# Substitutions in a minibinder designed against ABHD11

The target was sn-1-specific diacylglycerol lipase ABHD11 from Araneidae.

Target sequence: MLKMLLLSVLVCFSSLLQTSLSTPVLAAKPKPVELKYSCMAVIPAEHQEQRPDDVPIILLHGMGGNKEVWHGIFEILALDTKKEVCIADLRNHGESPWNSDEYDVEAMTEDIKHLIDRLKAPKAILLGQSLGGKIAIHLALTYPERVEKIIIEDMRPNGVTAEAMQEMQFMAKIMKELDKDIPQGVTEIEAKKAFLKLLNERLEKMNVPFKLDDPSILPIKCSDGKCQWRFNPVIRDAILRNVNELMNESSGRFDGPALFIYGGKSNFKVGDDESNIKKLFPIAKLVEVAEADHMVHKYRKFTREVIKFINN

Starting minibinder sequence: MLKLDKDDMKILIIIAAFYDDDEEDDDDDKPWTDEDMINYILRELKKLIKDKKIKYILPFDDDGKTAYVPIN

This is the structural model for those sequences.
């Protein structure tokens, strides 16, 4: 009798403990940071001095990048869609604030929602590359009323593949090994050119059949002869550890227009995820750019398909 | 990587009025070059100027400053 009473009390306590621990927590939303951004709009002849009433387009870069990756495309989209187009530095990137404690996709999503509010827009069209694509996905699924359309450049809704992870980790490791070799006491252009040369020499020694030919893509900033990365090191450390730790699961459904445009040579393998994409985005369109790797926006087909999608 | 500021856009608008490029490049499989992007921008600006359908190009940033780049 006593043993059965003690067992009954232990089972009840364990059940209460599990119920208490599994209770949905109304956790405070991550506090947004004030992102740095730039915008462009074409003002029609009929308008006086007002920004367009249309929904703005917001372009979101990938991990380790910054808003400058969009130049060229940014201007072309503004001219050809006649919408307000904005480019933003994500938290821990470019000129935006750093937060080393909160920097997963959920936190970054609150930053973009806040940016839409700062633009005084009820909603936006989101174009995101890689990490930026994951943020756009998460925003569309969490706050569908704030999103008119999404364009996702080479990203699955939930996580990166093992092959893509290895590719990211390989490059991040090489760049970390070269941190001390970032040129100092030179101009930013000189630092980028010199570092690109060092990086390509390392890749050649490793028999990697890949060369970078554009030093301007390197996220190096120089000020007063001091040169460093334009991103918080926690971003690279997350890649080296496991970037999927930042990629909070996205669930739900967005019934609005979605374009998934991806590289045929990319290890992100977005085309293989079509059935899962369609569960989250029932009217999604998938477009392959056969010759592209992860940087699909380098290709003219990307720009043409994006303009067509936005203008329809 | 192409980088265009407000002063670069003013220069491109001036150049676009006199831009004469009849070459069509429809090769979707080619990567952009900086020259290709600039030529594309010049063609689009020329169309907009010729049609008189735009009054300004409005570059602005997070400081809330608005810069008007007049077409005429």

Every structure and effect reported here came from computational prediction rather than measurement.

## 1. Trp32Glu

Binder loop residue Trp32 lay against target Ile76, Tyr299, Arg300 and Thr303, with a hydrogen bond to Thr303 and a backbone hydrogen bond with Lys298. The Trp32Glu mutant's affinity was estimated to be far lower than that of the starting design, which remained the parent. The mutant could not be placed reliably on the target. A small, charged side chain probably could not replace the broad indole surface.

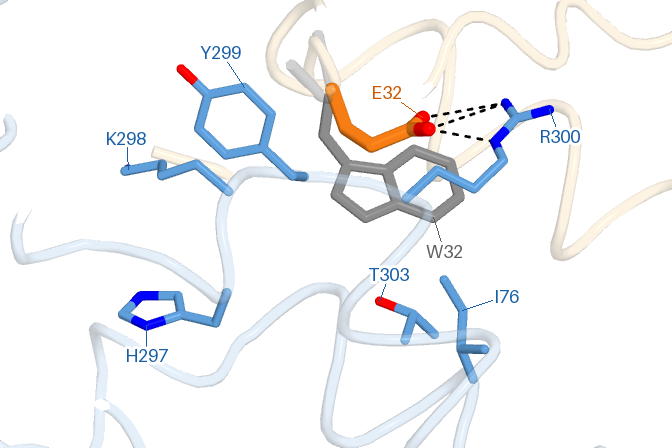
Trp32Glu near target Ile76, Tyr299, Arg300 and Thr303, with the old side chain gray, the new one orange and target residues blue. The close-ups each come from a single predicted structure, whose polar contacts are dashed; the text counts only contacts that most of the models share.

## 2. Asp62Ser

Binder loop residue Asp62 contacted target Lys36 and Tyr37, forming a salt bridge with the former and a backbone hydrogen bond with the latter. On evaluation, Asp62Ser was predicted to bind more strongly, and it became the parent. Serine gave up the salt bridge but added a hydrogen bond to the Tyr37 backbone. Binder Asp63 now paired with target Lys36, while binder Lys55 and Asp61 reached target Ala45 and Ser38, respectively. A small hydroxyl side chain may have suited this strand edge better than a carboxylate.

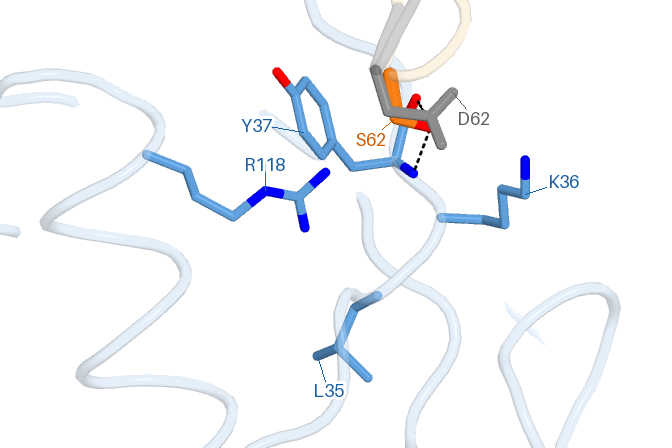
Asp62Ser with target Leu35, Lys36, Tyr37 and Arg118.

## 3. Lys3Asn

Near the binder's N terminus, Lys3 touched target His71 and formed a salt bridge with Glu68. Following Lys3Asn, the target was expected to be bound about as well as by the parent, which was retained. Asparagine lost Glu68 but hydrogen-bonded to His71, possibly an even exchange.

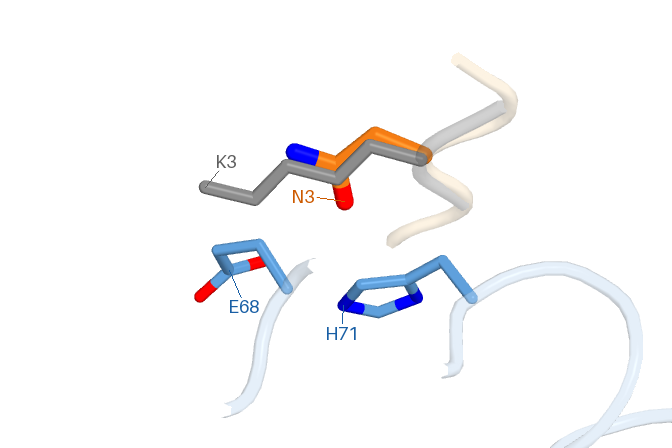
Lys3Asn with target Glu68 and His71.

## 4. Asp29Asn

Binder loop residue Asp29 only grazed target Glu291 and Tyr299. The prediction put Asp29Asn on par with the parent, and it was not carried forward. Asparagine rested against Glu291. Removing a negative charge near this glutamate apparently mattered little, perhaps because the original contact was marginal.

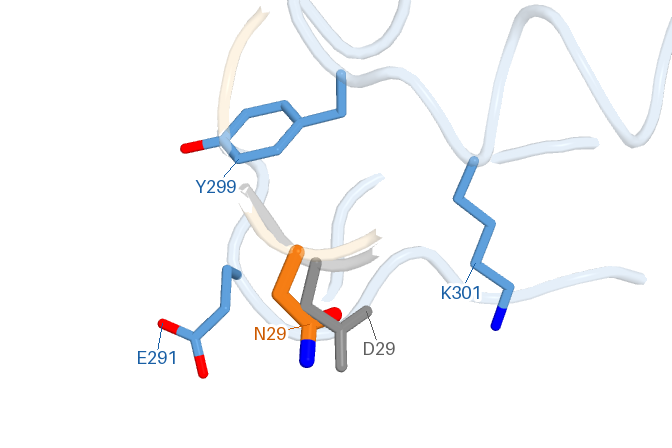
Asp29Asn with target Glu291, Tyr299 and Lys301.

## 5. Lys30Thr

In the same binder loop, Lys30 made glancing contact with target Lys298, Tyr299 and Arg300. Checked in silico, Lys30Thr appeared neutral, and the parent was kept. Thr30 formed a backbone hydrogen bond with Arg300. Lysine had made this bond in the starting design, suggesting that it required no particular side chain.

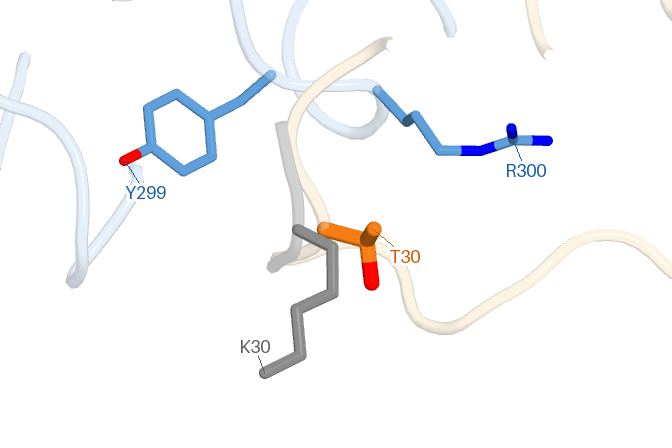
Lys30Thr with target Tyr299 and Arg300.

## 6. Pro31Phe

Binder loop residue Pro31 sat against target Tyr299. For the Pro31Phe mutant, the predicted strength of binding persisted, leaving the parent unchanged. Phenylalanine also met Tyr299, but binder Trp32 lost its contact with that residue, so the larger ring may merely have redistributed the packing.

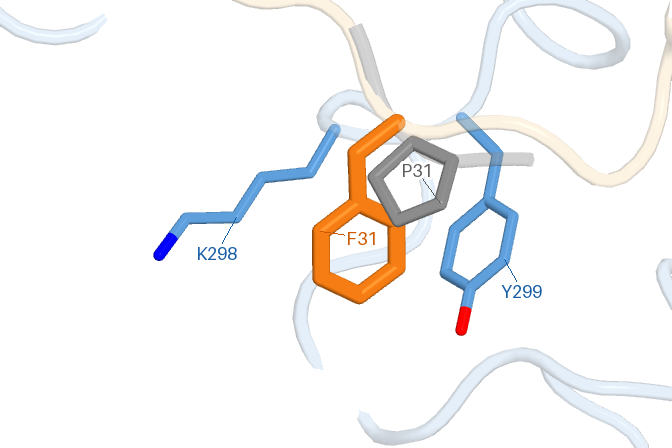
Pro31Phe with target Lys298 and Tyr299.

## 7. Asp61Glu

Asp61, in the binder's first strand, touched target Ser38. The estimated affinity of Asp61Glu was lower than the parent's, and the substitution was dropped. Glutamate gained a hydrogen bond to Ser38, but binder Asp63 lost its salt bridge with target Lys36, and binder Leu58 its packing against target Ala41. The longer side chain may have unsettled the strand and adjoining loop.

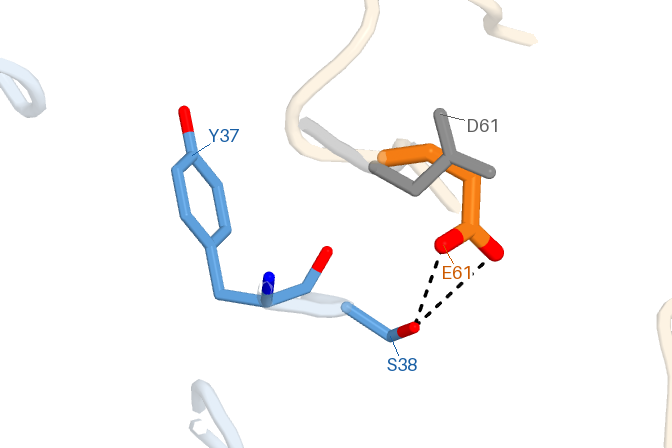
Asp61Glu with target Tyr37 and Ser38.

## 8. Asp25Arg

Binder loop residue Asp25 formed a salt bridge with target Arg300. When evaluated, Asp25Arg was predicted to bind about as strongly as the parent and was not adopted. A backbone hydrogen bond to Arg300 replaced the bridge, and binder Met1 lost its packing against target Ser216. Tolerance of the charge reversal suggested that this ion pair contributed little.

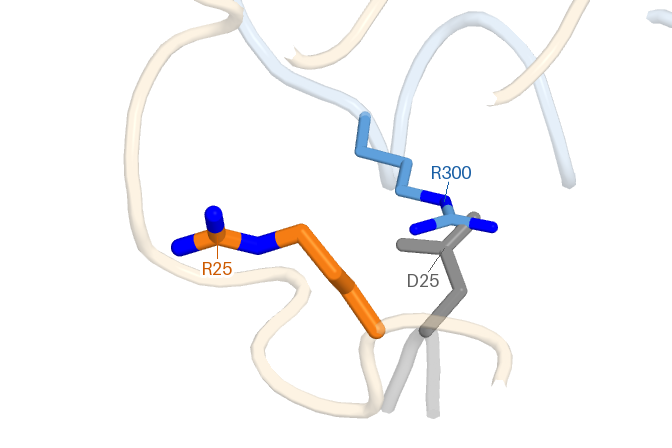
Asp25Arg with target Arg300.

## 9. Pro59Phe

Pro59, in the binder's first strand, scarcely reached target Cys39 and Met40. Following Pro59Phe, the target was expected to be bound better, and this mutant, which also carried Asp62Ser, became the parent. Phenylalanine packed against Met40. Binder Asp28 and Ile54 gained packing with target Arg304 and Ile43, respectively, although binder Leu58 lost packing with target Ala41. The benefit could have come from covering the methionine, from removing a proline poorly suited to a strand, or both.

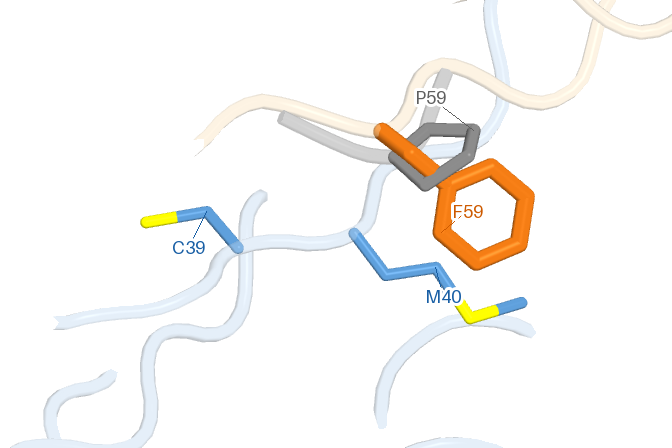
Pro59Phe with target Cys39 and Met40.

## 10. Phe59Arg

The binder's new Phe59 lay against target Met40. Phe59Arg was computed to be roughly level with the parent, so phenylalanine stayed. Arginine preserved the contact, and binder Met9 and Tyr68 reached target Met40 and Ile43, respectively. Target Arg300 lost packing with binder Asp36 and came near the like charge of binder Arg43. Aromaticity thus seemed unnecessary at position 59, where arginine also offered a long side chain and a backbone free of proline's constraint.

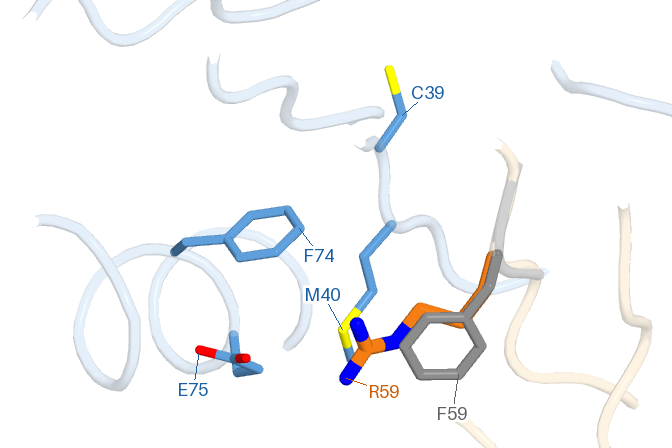
Phe59Arg with target Cys39, Met40, Phe74 and Glu75.

## 11. Phe60Tyr

Binder strand residue Phe60 contacted target Tyr37, Cys39, Arg51 and Glu84 and paired with the Cys39 backbone. In silico, Phe60Tyr made no clear difference and was set aside. Tyrosine kept these contacts, reached target Leu119 and hydrogen-bonded to Arg51 and Glu84. Binder Asp28 and Lys30, however, lost backbone bonds with target Lys301 and Arg300. These losses, or the cost of desolvating the hydroxyl, may have offset the gains.

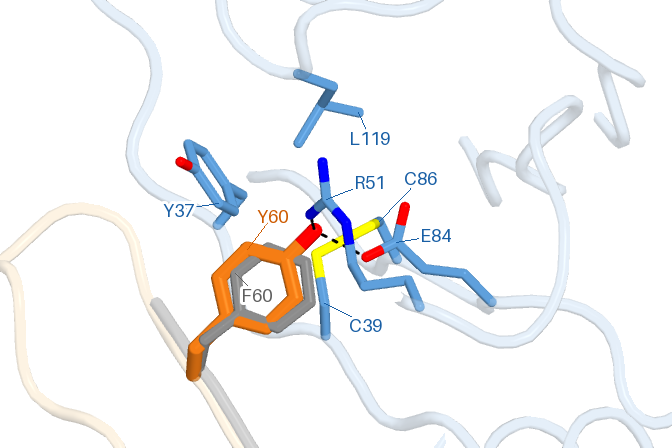
Phe60Tyr with target Tyr37, Cys39, Arg51, Glu84 and Leu119.

## 12. Met1Ser

The binder's terminal Met1 rested on target Glu68, Val69 and Ser216. For Met1Ser, modelled binding strength held steady, and the parent was retained. Serine only brushed Ser216, suggesting that packing by this possibly mobile terminus was dispensable.

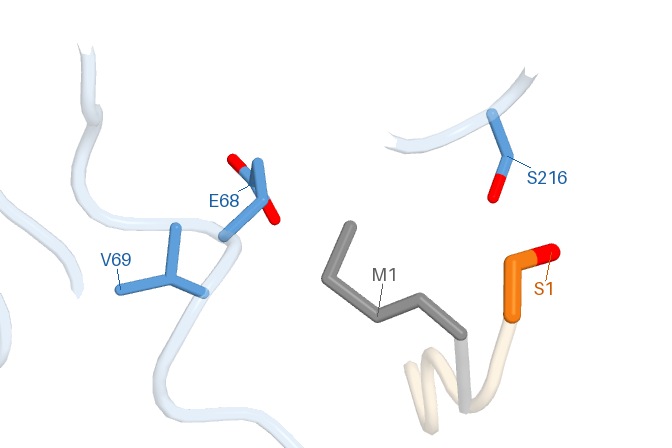
Met1Ser with target Glu68, Val69 and Ser216.

## 13. Ile54Val

Just before the binder's first strand, Ile54 touched target Val42, Ile43, Pro44 and Lys82. The affinity of Ile54Val was estimated to be close to the parent's, and isoleucine was kept. Valine retained only Val42, which may have been the contact that mattered most. Elsewhere, binder Ile41 gained packing with target Leu79, and binder Asp28 lost packing with target Arg304.

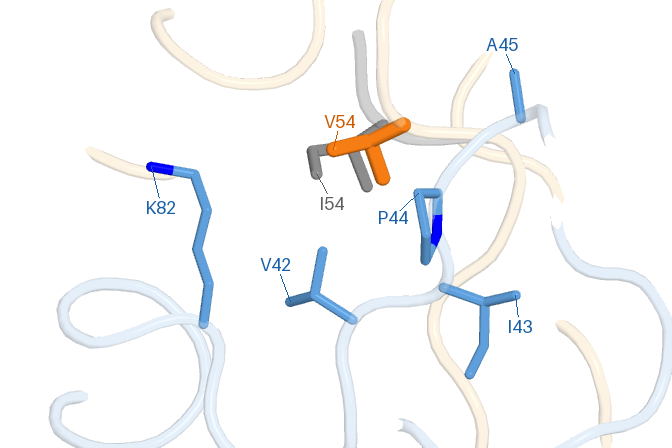
Ile54Val with target Val42, Ile43, Pro44, Ala45 and Lys82.

## 14. Ser62Asp

Binder Ser62 contacted target Lys36 and Tyr37 and hydrogen-bonded to the Tyr37 backbone. Evaluated with Phe59 present, the reversion Ser62Asp was predicted to bind more weakly than the parent and was rejected. Aspartate formed salt bridges with target Lys36 and Arg118 but lost the hydrogen bonds to Tyr37. Packing also shifted farther along, where binder Ile54 and Leu58 lost target Ile43, and binder Lys55 moved from target Ala45 to Ile43. As with Asp62Ser, a close fit to the strand edge appeared to outweigh charge pairing.

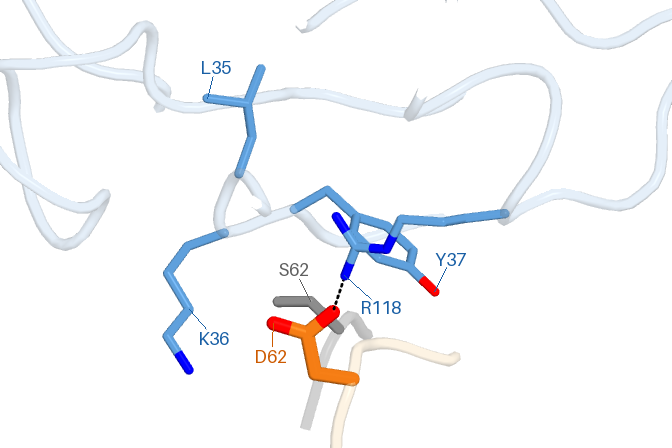
Ser62Asp with target Leu35, Lys36, Tyr37 and Arg118.

## 15. Glu44Arg

Glu44, in the binder's second helix, touched target Leu79 and the like-charged Asp80. Following Glu44Arg, the target was expected to be bound about equally well, and the parent stood. Arginine kept both contacts and formed a salt bridge with Asp80. Binder Ile41 gained packing with target Leu79, while binder Asp28 lost packing with target Arg304. The contacts did not clearly explain why complementary charge brought no gain.

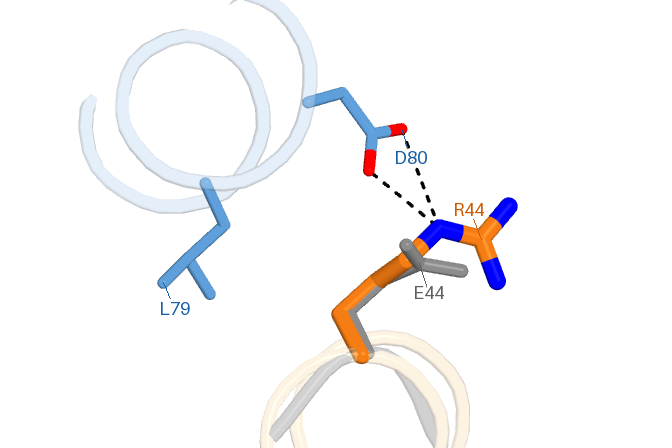
Glu44Arg with target Leu79 and Asp80.

## Final design and predicted preferences of the target

The best design was Pro59Phe/Asp62Ser, which had a confidently modelled interface and was predicted to bind far better than the starting design.

Final sequence: MLKLDKDDMKILIIIAAFYDDDEEDDDDDKPWTDEDMINYILRELKKLIKDKKIKYILFFDSDGKTAYVPIN

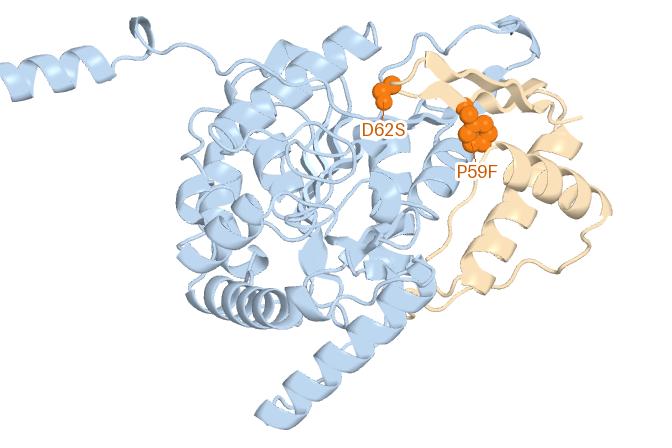
The final complex, with the target pale blue, the binder pale orange and the Pro59Phe/Asp62Ser side chains as orange spheres.

The predictions favored a binder whose residues 53–62 paired with the target backbone from Tyr37 to Ala45. Position 59 did better with a large side chain against target Met40, either phenylalanine or arginine, than with proline. Position 60 accepted phenylalanine or tyrosine, position 61 preferred aspartate to the longer glutamate, and position 62 preferred a small, neutral serine able to hydrogen-bond to the target backbone.

They also favored keeping the large aromatic Trp32 of the binder against target Ile76, Tyr299, Arg300 and Thr303. Nearby, binder Met37, Tyr40, Ile41 and Leu45 covered the target surface from Gly72 to Asp80, although these positions were never varied. The substitutions tried at binder positions 1, 3, 25, 29–31, 44 and 54 had little predicted effect, and added salt bridges or hydrogen bonds did not reliably help. The residues disfavored by the predictions were proline at 59, glutamate at 61, aspartate at 62 and, above all, glutamate at 32.